# Mutating a helical minibinder against a YhbY family RNA-binding protein

Target, a YhbY family RNA-binding protein from Lactobacillaceae: MNFKTKQRKFLMSKAQTMKPIMQIGKMGLTETALEQLVQLIDKRELIKISLLQNTEVTGDEITEILRDFDPAIKVVQVIGSKVILYKKAPKESNRKISVELDSLR

Starting binder, 79 residues: NEEDEKIKEEIIEELKEIAKDFPELYEELVELIKESDVRLVIRVGILLLRGSKIAGDDKEMIEHYIRLAILILRRRNAQ

Here is the predicted structure of the unmutated complex.
Amino acid sequence: MNFKTKQRKFLMSKAQTMKPIMQIGKMGLTETALEQLVQLIDKRELIKISLLQNTEVTGDEITEILRDFDPAIKVVQVIGSKVILYKKAPKESNRKISVELDSLR
Amino acid sequence: NEEDEKIKEEIIEELKEIAKDFPELYEELVELIKESDVRLVIRVGILLLRGSKIAGDDKEMIEHYIRLAILILRRRNAQ
């Protein structure tokens, strides 16, 4: 299910001041990049990644790859060269943003 | 069903040219495709067709897309 309006607004406001934690270059989402992305999002729940100017891969293509790779990863927004991603942490001790998000009906 | 299997066989044939320089990866890809849901196979096929167009003659980049397809199929089959 997609985010409700209040939930999307909350995630976007949290992401607004975030710096990209990861950059995607010419080769796009490599195996190594996917492994790194999963480790980061499993702990942080909300991350921003950027597409470098030399990549031919679009944010929509990144979205499609991630959805096929891990359906629990949700795309909050694609804005220019930035992609904002959310995943509820599988480990309860890492659930911080998801706790507040789930309280927003 | 019979239509799903026909679609998979068509995709397998299309991928033969893309993966011609990587016969071992092609064999693995075929095995994974046969065991996968047809909708996922179609999406992986599209990924490989687009990747092949971007890569052109760049074998390293073609290999990257093939390995990415294998990774996706393996992950989804293992659930």
């Amino acid at each position: 299910m997609n985010f409700k309006t209040k939930q999307r607004k909350f995630l976007m406001s949290k992401a607004q001041t975030m710096k990209p934690i990861m950059q995607i270059g010419k080769m796009g989402l490599t195996e190594t990049a996917l492994e790194q992305l999963v480790q980061l999002i499993d702990k942080r729940e909300l991350i921003k990644i950027s597409l470098l100017q030399n990549t031919e891969v679009t944010g929509d293509e990144i979205t499609e790859i991630l959805r096929d790779f891990d359906p629990a990863i949700k795309v909050v927004q694609v804005i220019g060269s930035k992609v904002i991603l959310y995943k509820k942490a599988p480990k309860e001790s890492n659930r911080k943003i998801s706790v507040e998000l789930d309280s927003l009906r | 069903n019979e239509e799903d299997e026909k679609i998979k066989e068509e995709i397998i044939e299309e991928l033969k040219e893309i993966a011609k320089d990587f016969p071992e990866l092609y064999e693995e890809l075929v095995e994974l495709i046969k065991e996968s849901d047809v909708r996922l196979v179609i999406r992986v096929g599209i990924l490989l067709l687009r990747g092949s167009k971007i890569a052109g003659d760049d074998k390293e980049m073609i290999e990257h897309y093939i390995r990415l397809a294998i990774l996706i199929l393996r992950r989804r089959n293992a659930q």

The site centred on a target helix bearing Glu61, Glu64, Ile65, Asp68 and Phe69. Around it lay the target's loop residues Lys26, Met27, Leu29, Thr30, Glu56, Asp70 and Pro71, and a second helix bearing Glu31, Leu34 and Glu35. The binder faced this largely acidic surface with its helices 3 and 4.

All structures and outcomes here came from computational prediction, and none was measured at the bench. Each round mutated the best design so far, the current lead. Mutations always refer to the binder.

## Round 1: p.Ile62Met and p.His64Asn

Both sites lay in helix 4. Ile62 had no stable target contact, while His64 touched the target's Met27 and Thr30 and hydrogen-bonded to the Met27 backbone. Next to the starting design, this variant was predicted to bind far better, and it became the current lead.

Asn64 hydrogen-bonded to the backbone of target Leu29 and Glu31 and still touched Thr30; Met62 made no lasting contact. The small amide may have fitted this stretch of backbone better than a ring, although neither mutation was tested alone.

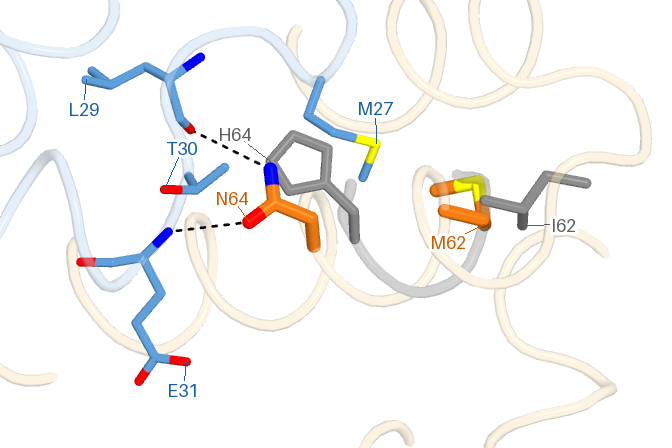
The p.His64Asn and p.Ile62Met mutations near target Met27, Leu29, Thr30 and Glu31, with old side chains gray, new ones orange and target residues blue. Only one of the repeated predictions is pictured each time, with dashes for its possible hydrogen bonds; the description keeps to bonds found in a majority of the models.

## Round 2: p.Ile72Tyr

Ile72, in helix 4, rested against the target's Asp68 and Phe69. The result was a large loss of predicted affinity, and the current lead stayed.

The variant could not be placed on the target with confidence. A long, rigid phenol probably did not fit the space that the compact isoleucine had filled.

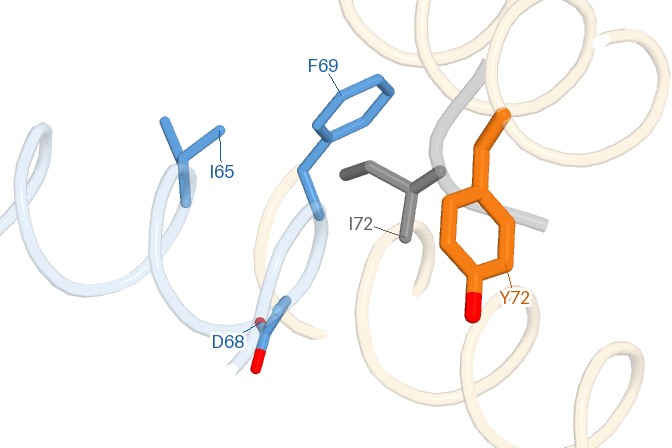
The p.Ile72Tyr mutation with target Ile65, Asp68 and Phe69.

## Round 3: p.Arg50His and p.Ile72Tyr

Arg50, in helix 3, formed a salt bridge with target Glu64, and Ile72 met target Asp68 and Phe69. Relative to the current lead, the pair made the predicted interaction far weaker and was dropped.

Again no reliable binding geometry emerged. Tyr72 had done as much alone, so the effect of His50 could not be read.

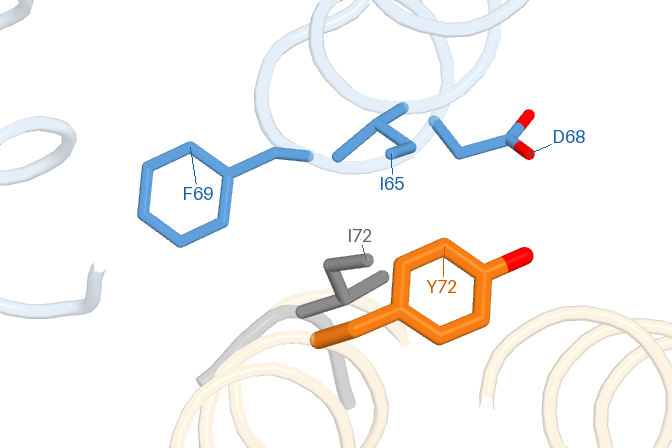
The p.Ile72Tyr mutation of this pair, beside target Ile65, Asp68 and Phe69.

## Round 4: p.Glu35Lys, p.Arg39Tyr and p.Leu71Met

The binder's Glu35 (helix 2) and Arg39 (helix 3) had no steady partners, and Leu71 (helix 4) touched target Glu31. When modelled, the combination appeared to enhance binding, and all three mutations were carried forward.

Met71 reached the target's Glu31, Leu34, Glu35 and Phe69, while Lys35 and Tyr39 stayed out of contact. A longer, flexible nonpolar chain plausibly filled the space between the two target helices, though the other mutations may have contributed indirectly.

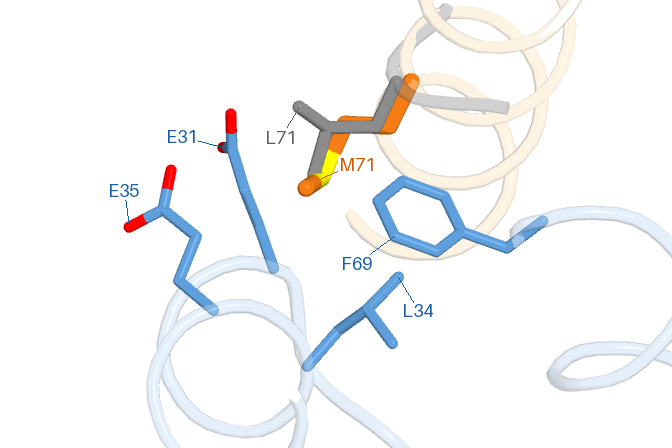
The p.Leu71Met mutation with target Glu31, Leu34, Glu35 and Phe69.

## Round 5: p.Leu47Met, p.Met61Gly and p.Leu68Pro

On the target, Leu47 of helix 3 covered Ile65; in helix 4, Met61 lay against Lys26 and Met27, and Leu68 against Leu34. The prediction amounted to a major setback, and the variant was discarded.

Met47 only grazed target Ile65, Gly61 lost both partners, and Pro68 touched target Thr30. Besides giving up nonpolar contact, the variant put two poor helix formers into helix 4, which may have destabilized it.

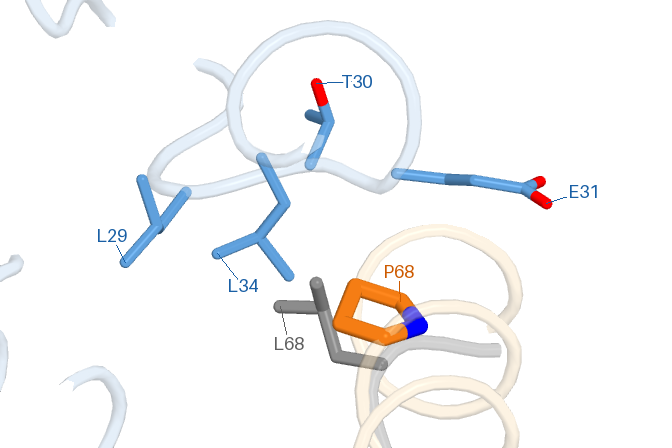
The p.Leu68Pro mutation with target Leu29, Thr30, Glu31 and Leu34.

## Round 6: p.Ile18Val

Ile18 sat in helix 1, away from the target. As far as predicted binding went, the mutation was neutral, and it was not kept.

Val18 made no contact either, and the binder apparently tolerated the loss of one carbon there.

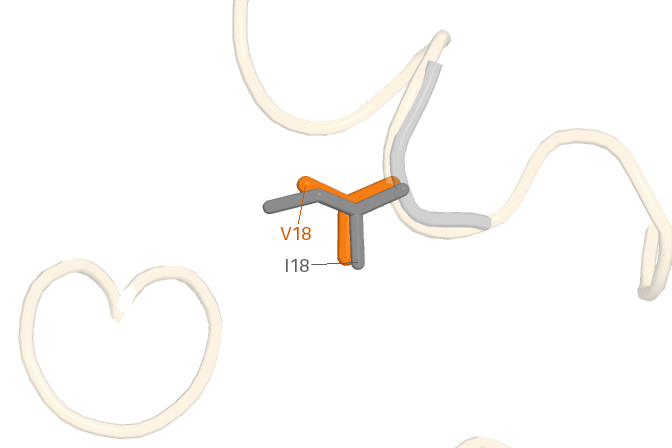
The p.Ile18Val mutation, with no target residue close enough to draw.

## Round 7: p.Leu40Ile, p.Glu60Tyr and p.Tyr65Lys

Leu40 (helix 3) brushed target Asp68. In helix 4, Glu60 touched target Met27 and Tyr65 grazed target Val57. The variant was predicted to bind about as well as the current lead, which stayed.

Ile40 leaned on Asp68, Tyr60 kept the Met27 contact, and Lys65 had no steady partner. The binder's Met61 slipped off target Lys26. These positions seemed permissive, unless small effects cancelled.

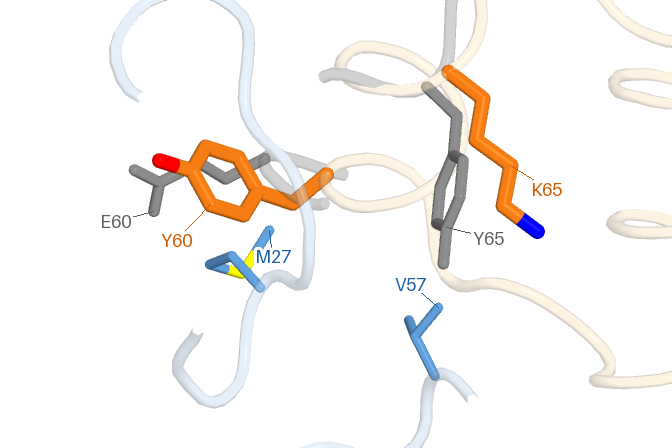
The p.Glu60Tyr and p.Tyr65Lys mutations with target Met27 and Val57.

## Round 8: p.Leu68Ile, p.Arg75Ser and p.Arg76His

Leu68 touched target Leu34. Further along helix 4, Arg75 lay against target Phe69 and salt-bridged Asp70, close to the like-charged Lys87. Arg76 hydrogen-bonded to the target's Asp68 backbone and touched Pro71. Predicted affinity fell, and the mutations were not retained.

Ile68 met target Leu29, Thr30, Leu34 and Ile65, and His76 preserved the arginine's contacts. Ser75 hydrogen-bonded to the Phe69 backbone but lost Asp70. The missing salt bridge was a plausible cost that the wider contacts did not repay.

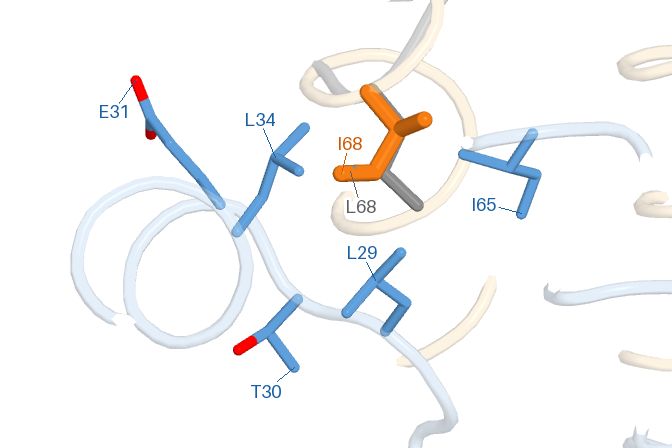
The p.Leu68Ile mutation with target Leu29, Thr30, Glu31, Leu34 and Ile65.

## Round 9: p.Arg43Lys, p.Ile54Ser and p.Ile72Met

In helix 3, Arg43 salt-bridged target Asp68, and Ile54 skimmed target Glu56, Val57 and Glu61. Ile72 contacted target Asp68 and Phe69. Together the mutations made the modelled interaction much weaker, leaving the current lead in place.

The model found no dependable binding mode. As with tyrosine, replacing Ile72 may have spoiled a close fit, but the three effects could not be separated.

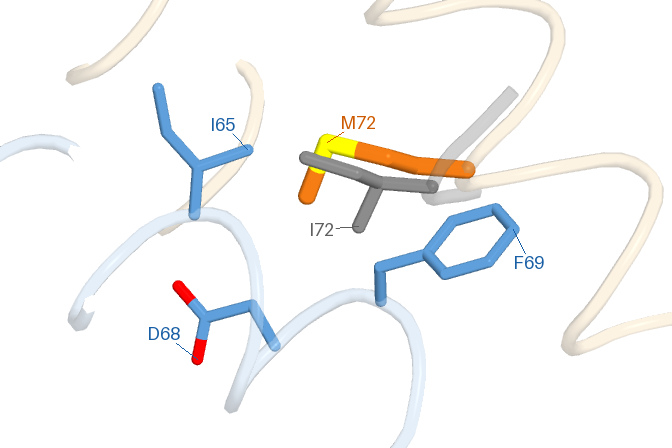
The p.Ile72Met mutation with target Ile65, Asp68 and Phe69.

## Round 10: p.Ile54Arg

Ile54 made only glancing contact with the target's Glu56, Val57 and Glu61. In the model, arginine here appeared to enhance binding, and the variant became the current lead.

Arg54 lay along Glu56 and formed salt bridges with both Glu56 and Glu61. Elsewhere, binder Arg67 gained contact with target Glu31, and Met71 lost target Glu35. The benefit most likely came from putting a long cation between two carboxylates that isoleucine could not pair with.

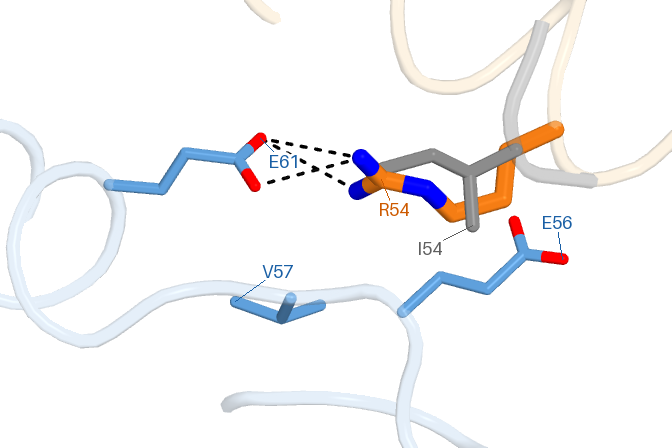
The p.Ile54Arg mutation with target Glu56, Val57 and Glu61.

## Round 11: p.Glu14Val, p.Arg54Lys and p.Met61Leu

Glu14, in helix 1, had no target partner. Arg54 bridged target Glu56 and Glu61, and Met61 touched target Lys26 and Met27. Overall this was a predicted setback, and it was set aside.

Lys54 kept the Glu61 salt bridge but held Glu56 through a backbone hydrogen bond instead. Leu61 touched only Met27, Val14 touched nothing, and binder Arg50 lost its own bridge to Glu61. A single amine may have served two acids less well than arginine's broad guanidinium, though lysine was not tested alone.

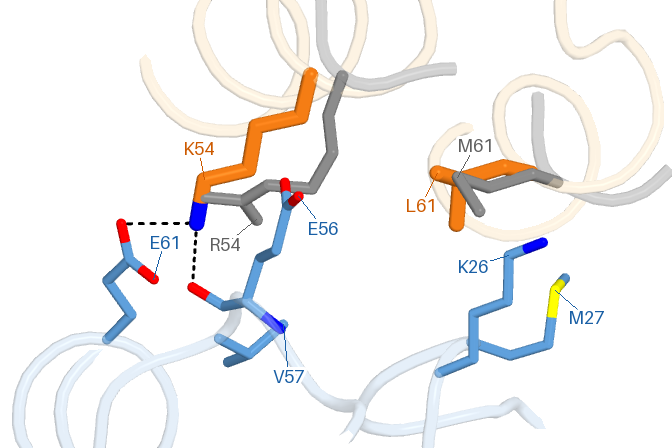
The p.Arg54Lys and p.Met61Leu mutations with target Lys26, Met27, Glu56, Val57 and Glu61.

## Round 12: p.Arg43Tyr, p.Ile72Phe and p.Arg75Asp

Arg43 and Arg75 paired with target Asp68 and Asp70 respectively, and Ile72 sat against target Asp68 and Phe69. For predicted binding, the set was strongly detrimental and was rejected.

No trustworthy complex was obtained. Two cations had been removed, an acid introduced near target Asp70 and a ring placed at position 72; any of these could have been responsible.

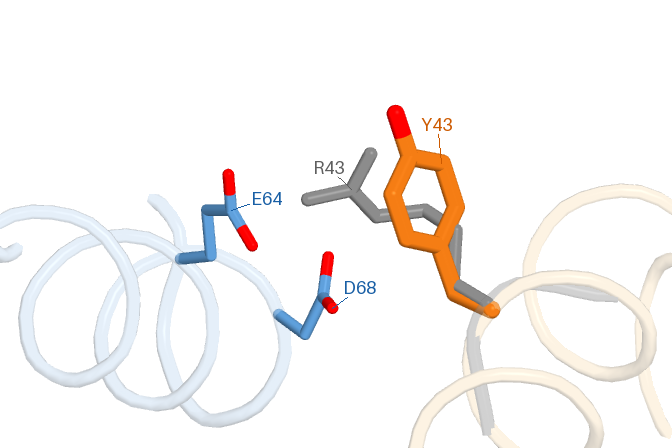
The p.Arg43Tyr mutation, laid onto the earlier design's pose, with target Glu64 and Asp68.

## Round 13: p.Tyr65Phe and p.Arg75Val

Tyr65 lightly touched target Val57, while Arg75 engaged target Phe69 and Asp70. Next to the current lead, the variant was predicted to bind far worse, and it went no further.

Phe65 had no stable contact, and Val75 retained only Phe69. Since Tyr65 had been replaced in a neutral round, the lost Asp70 salt bridge was the likelier cause, perhaps compounded by valine's low helix propensity.

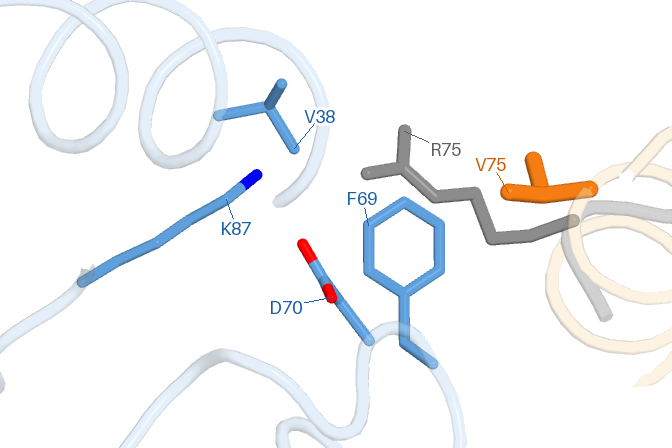
The p.Arg75Val mutation with target Val38, Phe69, Asp70 and Lys87.

## Round 14: p.Arg54Ser

Arg54 held salt bridges to target Glu56 and Glu61. The substitution brought a loss of predicted affinity, so arginine stayed.

Ser54, short and uncharged, only brushed Glu56. As a lone mutation, it supported the inference that reach and positive charge mattered here.

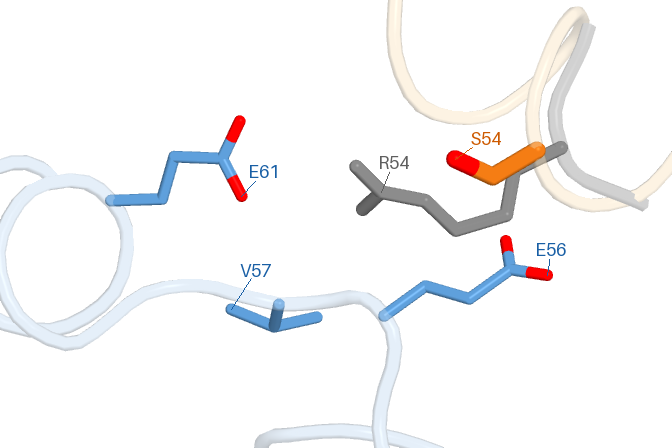
The p.Arg54Ser mutation with target Glu56, Val57 and Glu61.

## Round 15: p.Arg54Met, p.Leu68Glu and p.Arg76Asn

On the target, Arg54 paired with Glu56 and Glu61, Leu68 now rested on Ile65, and Arg76 held the Asp68 backbone and touched Pro71. Relative to the current lead, the computed interaction became far weaker, and nothing was kept.

The binder's placement was too uncertain to assign contacts. Removing two cations and putting a carboxylate beside target Ile65 probably suited neither the site's acidity nor its nonpolar patch.

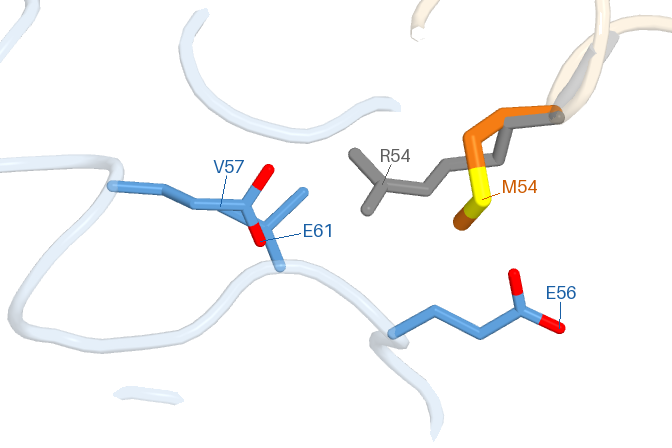
The p.Arg54Met mutation, laid onto the earlier design's pose, with target Glu56, Val57 and Glu61.

## Round 16: p.Leu68Arg, p.Arg75Lys and p.Gln79Leu

Leu68 contacted target Ile65, Arg75 lay against target Phe69 and bridged Asp70, and the terminal Gln79 skimmed target Asp70 and Pro71. The modelled combination appeared to impair binding and was not adopted.

Arg68 hydrogen-bonded to the target's Leu29 backbone and touched Leu34 and Ile65, while Leu79 grazed Pro71. Lys75 still touched Phe69 and Asp70 and remained near Lys87, but formed no salt bridge. That loss, or a charge among nonpolar residues at position 68, could have explained the decline.

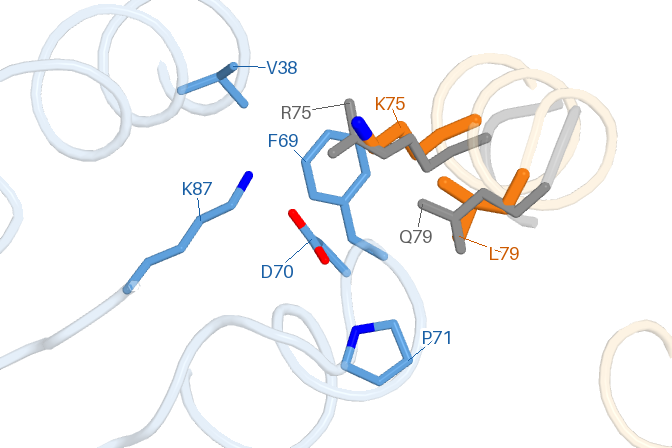
The p.Arg75Lys and p.Gln79Leu mutations with target Val38, Phe69, Asp70, Pro71 and Lys87.

## Round 17: p.Arg43Lys, p.Arg54Ala and p.Leu68Ile

Arg43 bridged target Asp68, Arg54 bridged target Glu56 and Glu61, and Leu68 met target Ile65. In sum, the prediction was a setback, and the current lead was unchanged.

Lys43 preserved its salt bridge, and Ile68 touched target Thr30, Leu34 and Ile65. Ala54 lost all contact, and binder Arg50 let go of Glu61. Given the serine result, the loss of Arg54 probably accounted for much of the drop.

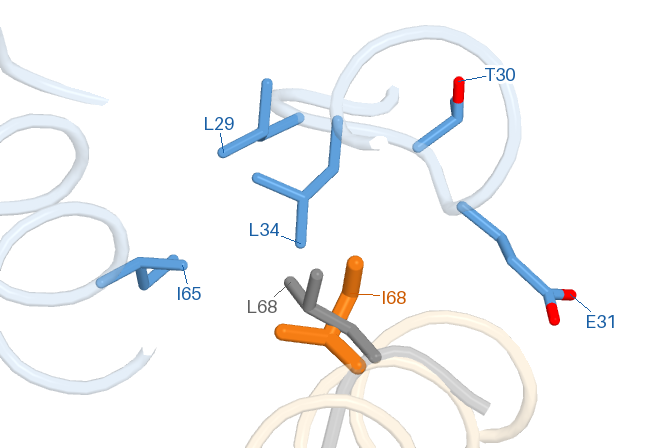
The p.Leu68Ile mutation with target Leu29, Thr30, Glu31, Leu34 and Ile65.

## Round 18: p.Leu68Met and p.Arg76Ser

Leu68 lay on target Ile65. Arg76 touched target Asp68 and Pro71 and hydrogen-bonded to the Asp68 backbone. In terms of predicted binding, the pair was highly detrimental and was dropped.

Met68 spread across target Leu29, Leu34 and Ile65, but Ser76 held nothing. Losing the anchor at the end of the target helix was the more evident explanation, although Met68 could not be ruled out.

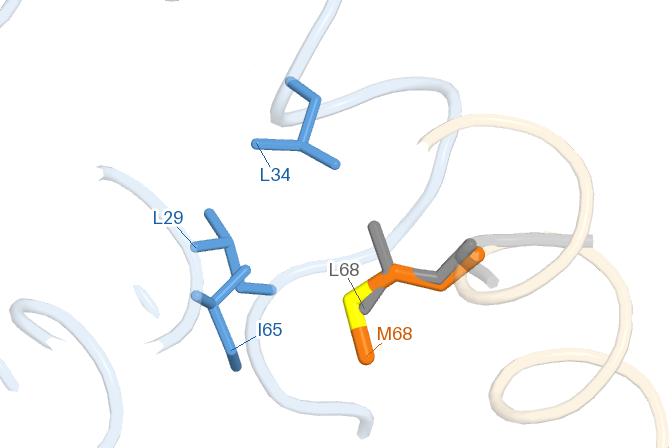
The p.Leu68Met mutation with target Leu29, Leu34 and Ile65.

## Round 19: p.Leu40Met and p.Tyr65His

Leu40 leaned on target Asp68, and Tyr65 grazed target Val57. The variant and the current lead were predicted to bind about equally well, so the lead stayed.

Met40 kept the Asp68 contact, and His65 had no steady partner. Binder Asn64 gained hydrogen bonds to the backbone of target Met27 and Leu29, without evident benefit. Both mutated positions again seemed tolerant.

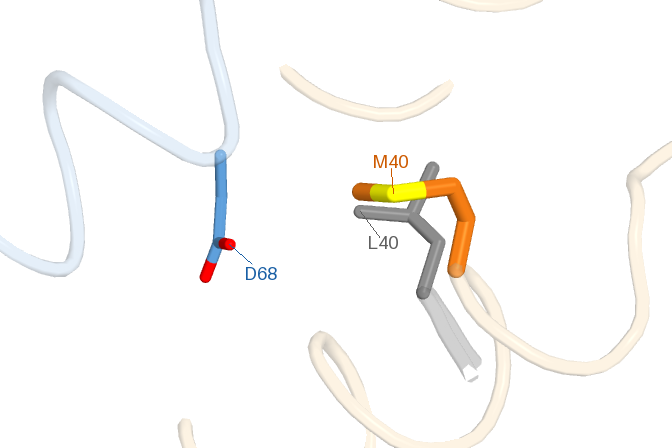
The p.Leu40Met mutation with target Asp68.

## The final design and what this target wants

The best design came from round 10 and carried p.Glu35Lys, p.Arg39Tyr, p.Ile54Arg, p.Ile62Met, p.His64Asn and p.Leu71Met. Its interface was modelled with confidence, and it was predicted to bind far better than the start.

Final sequence: NEEDEKIKEEIIEELKEIAKDFPELYEELVELIKKSDVYLVIRVGILLLRGSKRAGDDKEMMENYIRLAIMILRRRNAQ

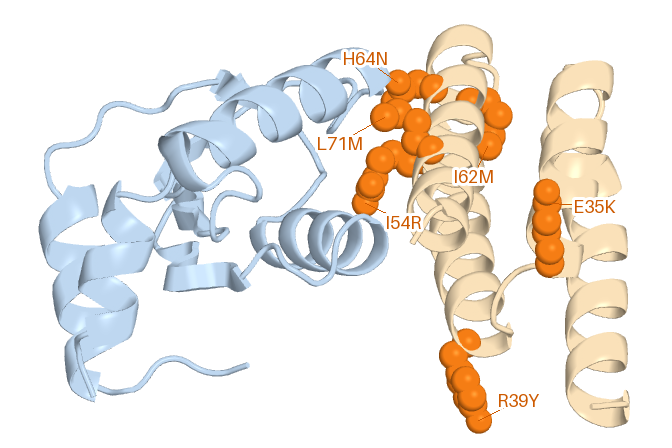
The whole final complex, with the target pale blue, the binder pale orange and side chains that differ from the start shown as orange spheres.

The predictions favored long cations facing the target's acids: binder Arg43 at Asp68, Arg50 at Glu61 and Glu64, Arg54 between Glu56 and Glu61, and Arg75 at Asp70, with Arg76 holding the Asp68 backbone. The evidence was cleanest for Arg54, which outperformed both isoleucine and serine in single mutations. Lysine kept the salt bridge at position 43 but only part of arginine's pairing at 54 and none at 75.

Among these charges, the models favored fitted nonpolar side chains: binder Leu47 and Leu68 on target Ile65, Ile72 against Asp68 and Phe69, Met71 reaching Leu34 and Phe69, and Met61 on Lys26 and Met27. A small polar Asn64 suited the target loop around Thr30. Most of these preferences came from combined mutations and were less certain. Binder positions 18, 40, 60 and 65 accepted the substitutions tried.

The predictions argued against aromatic rings at position 72, short or uncharged replacements for the interface arginines, and proline or glycine in helix 4. Nor did they reward extra contacts at position 68 when a salt bridge or backbone anchor was given up elsewhere.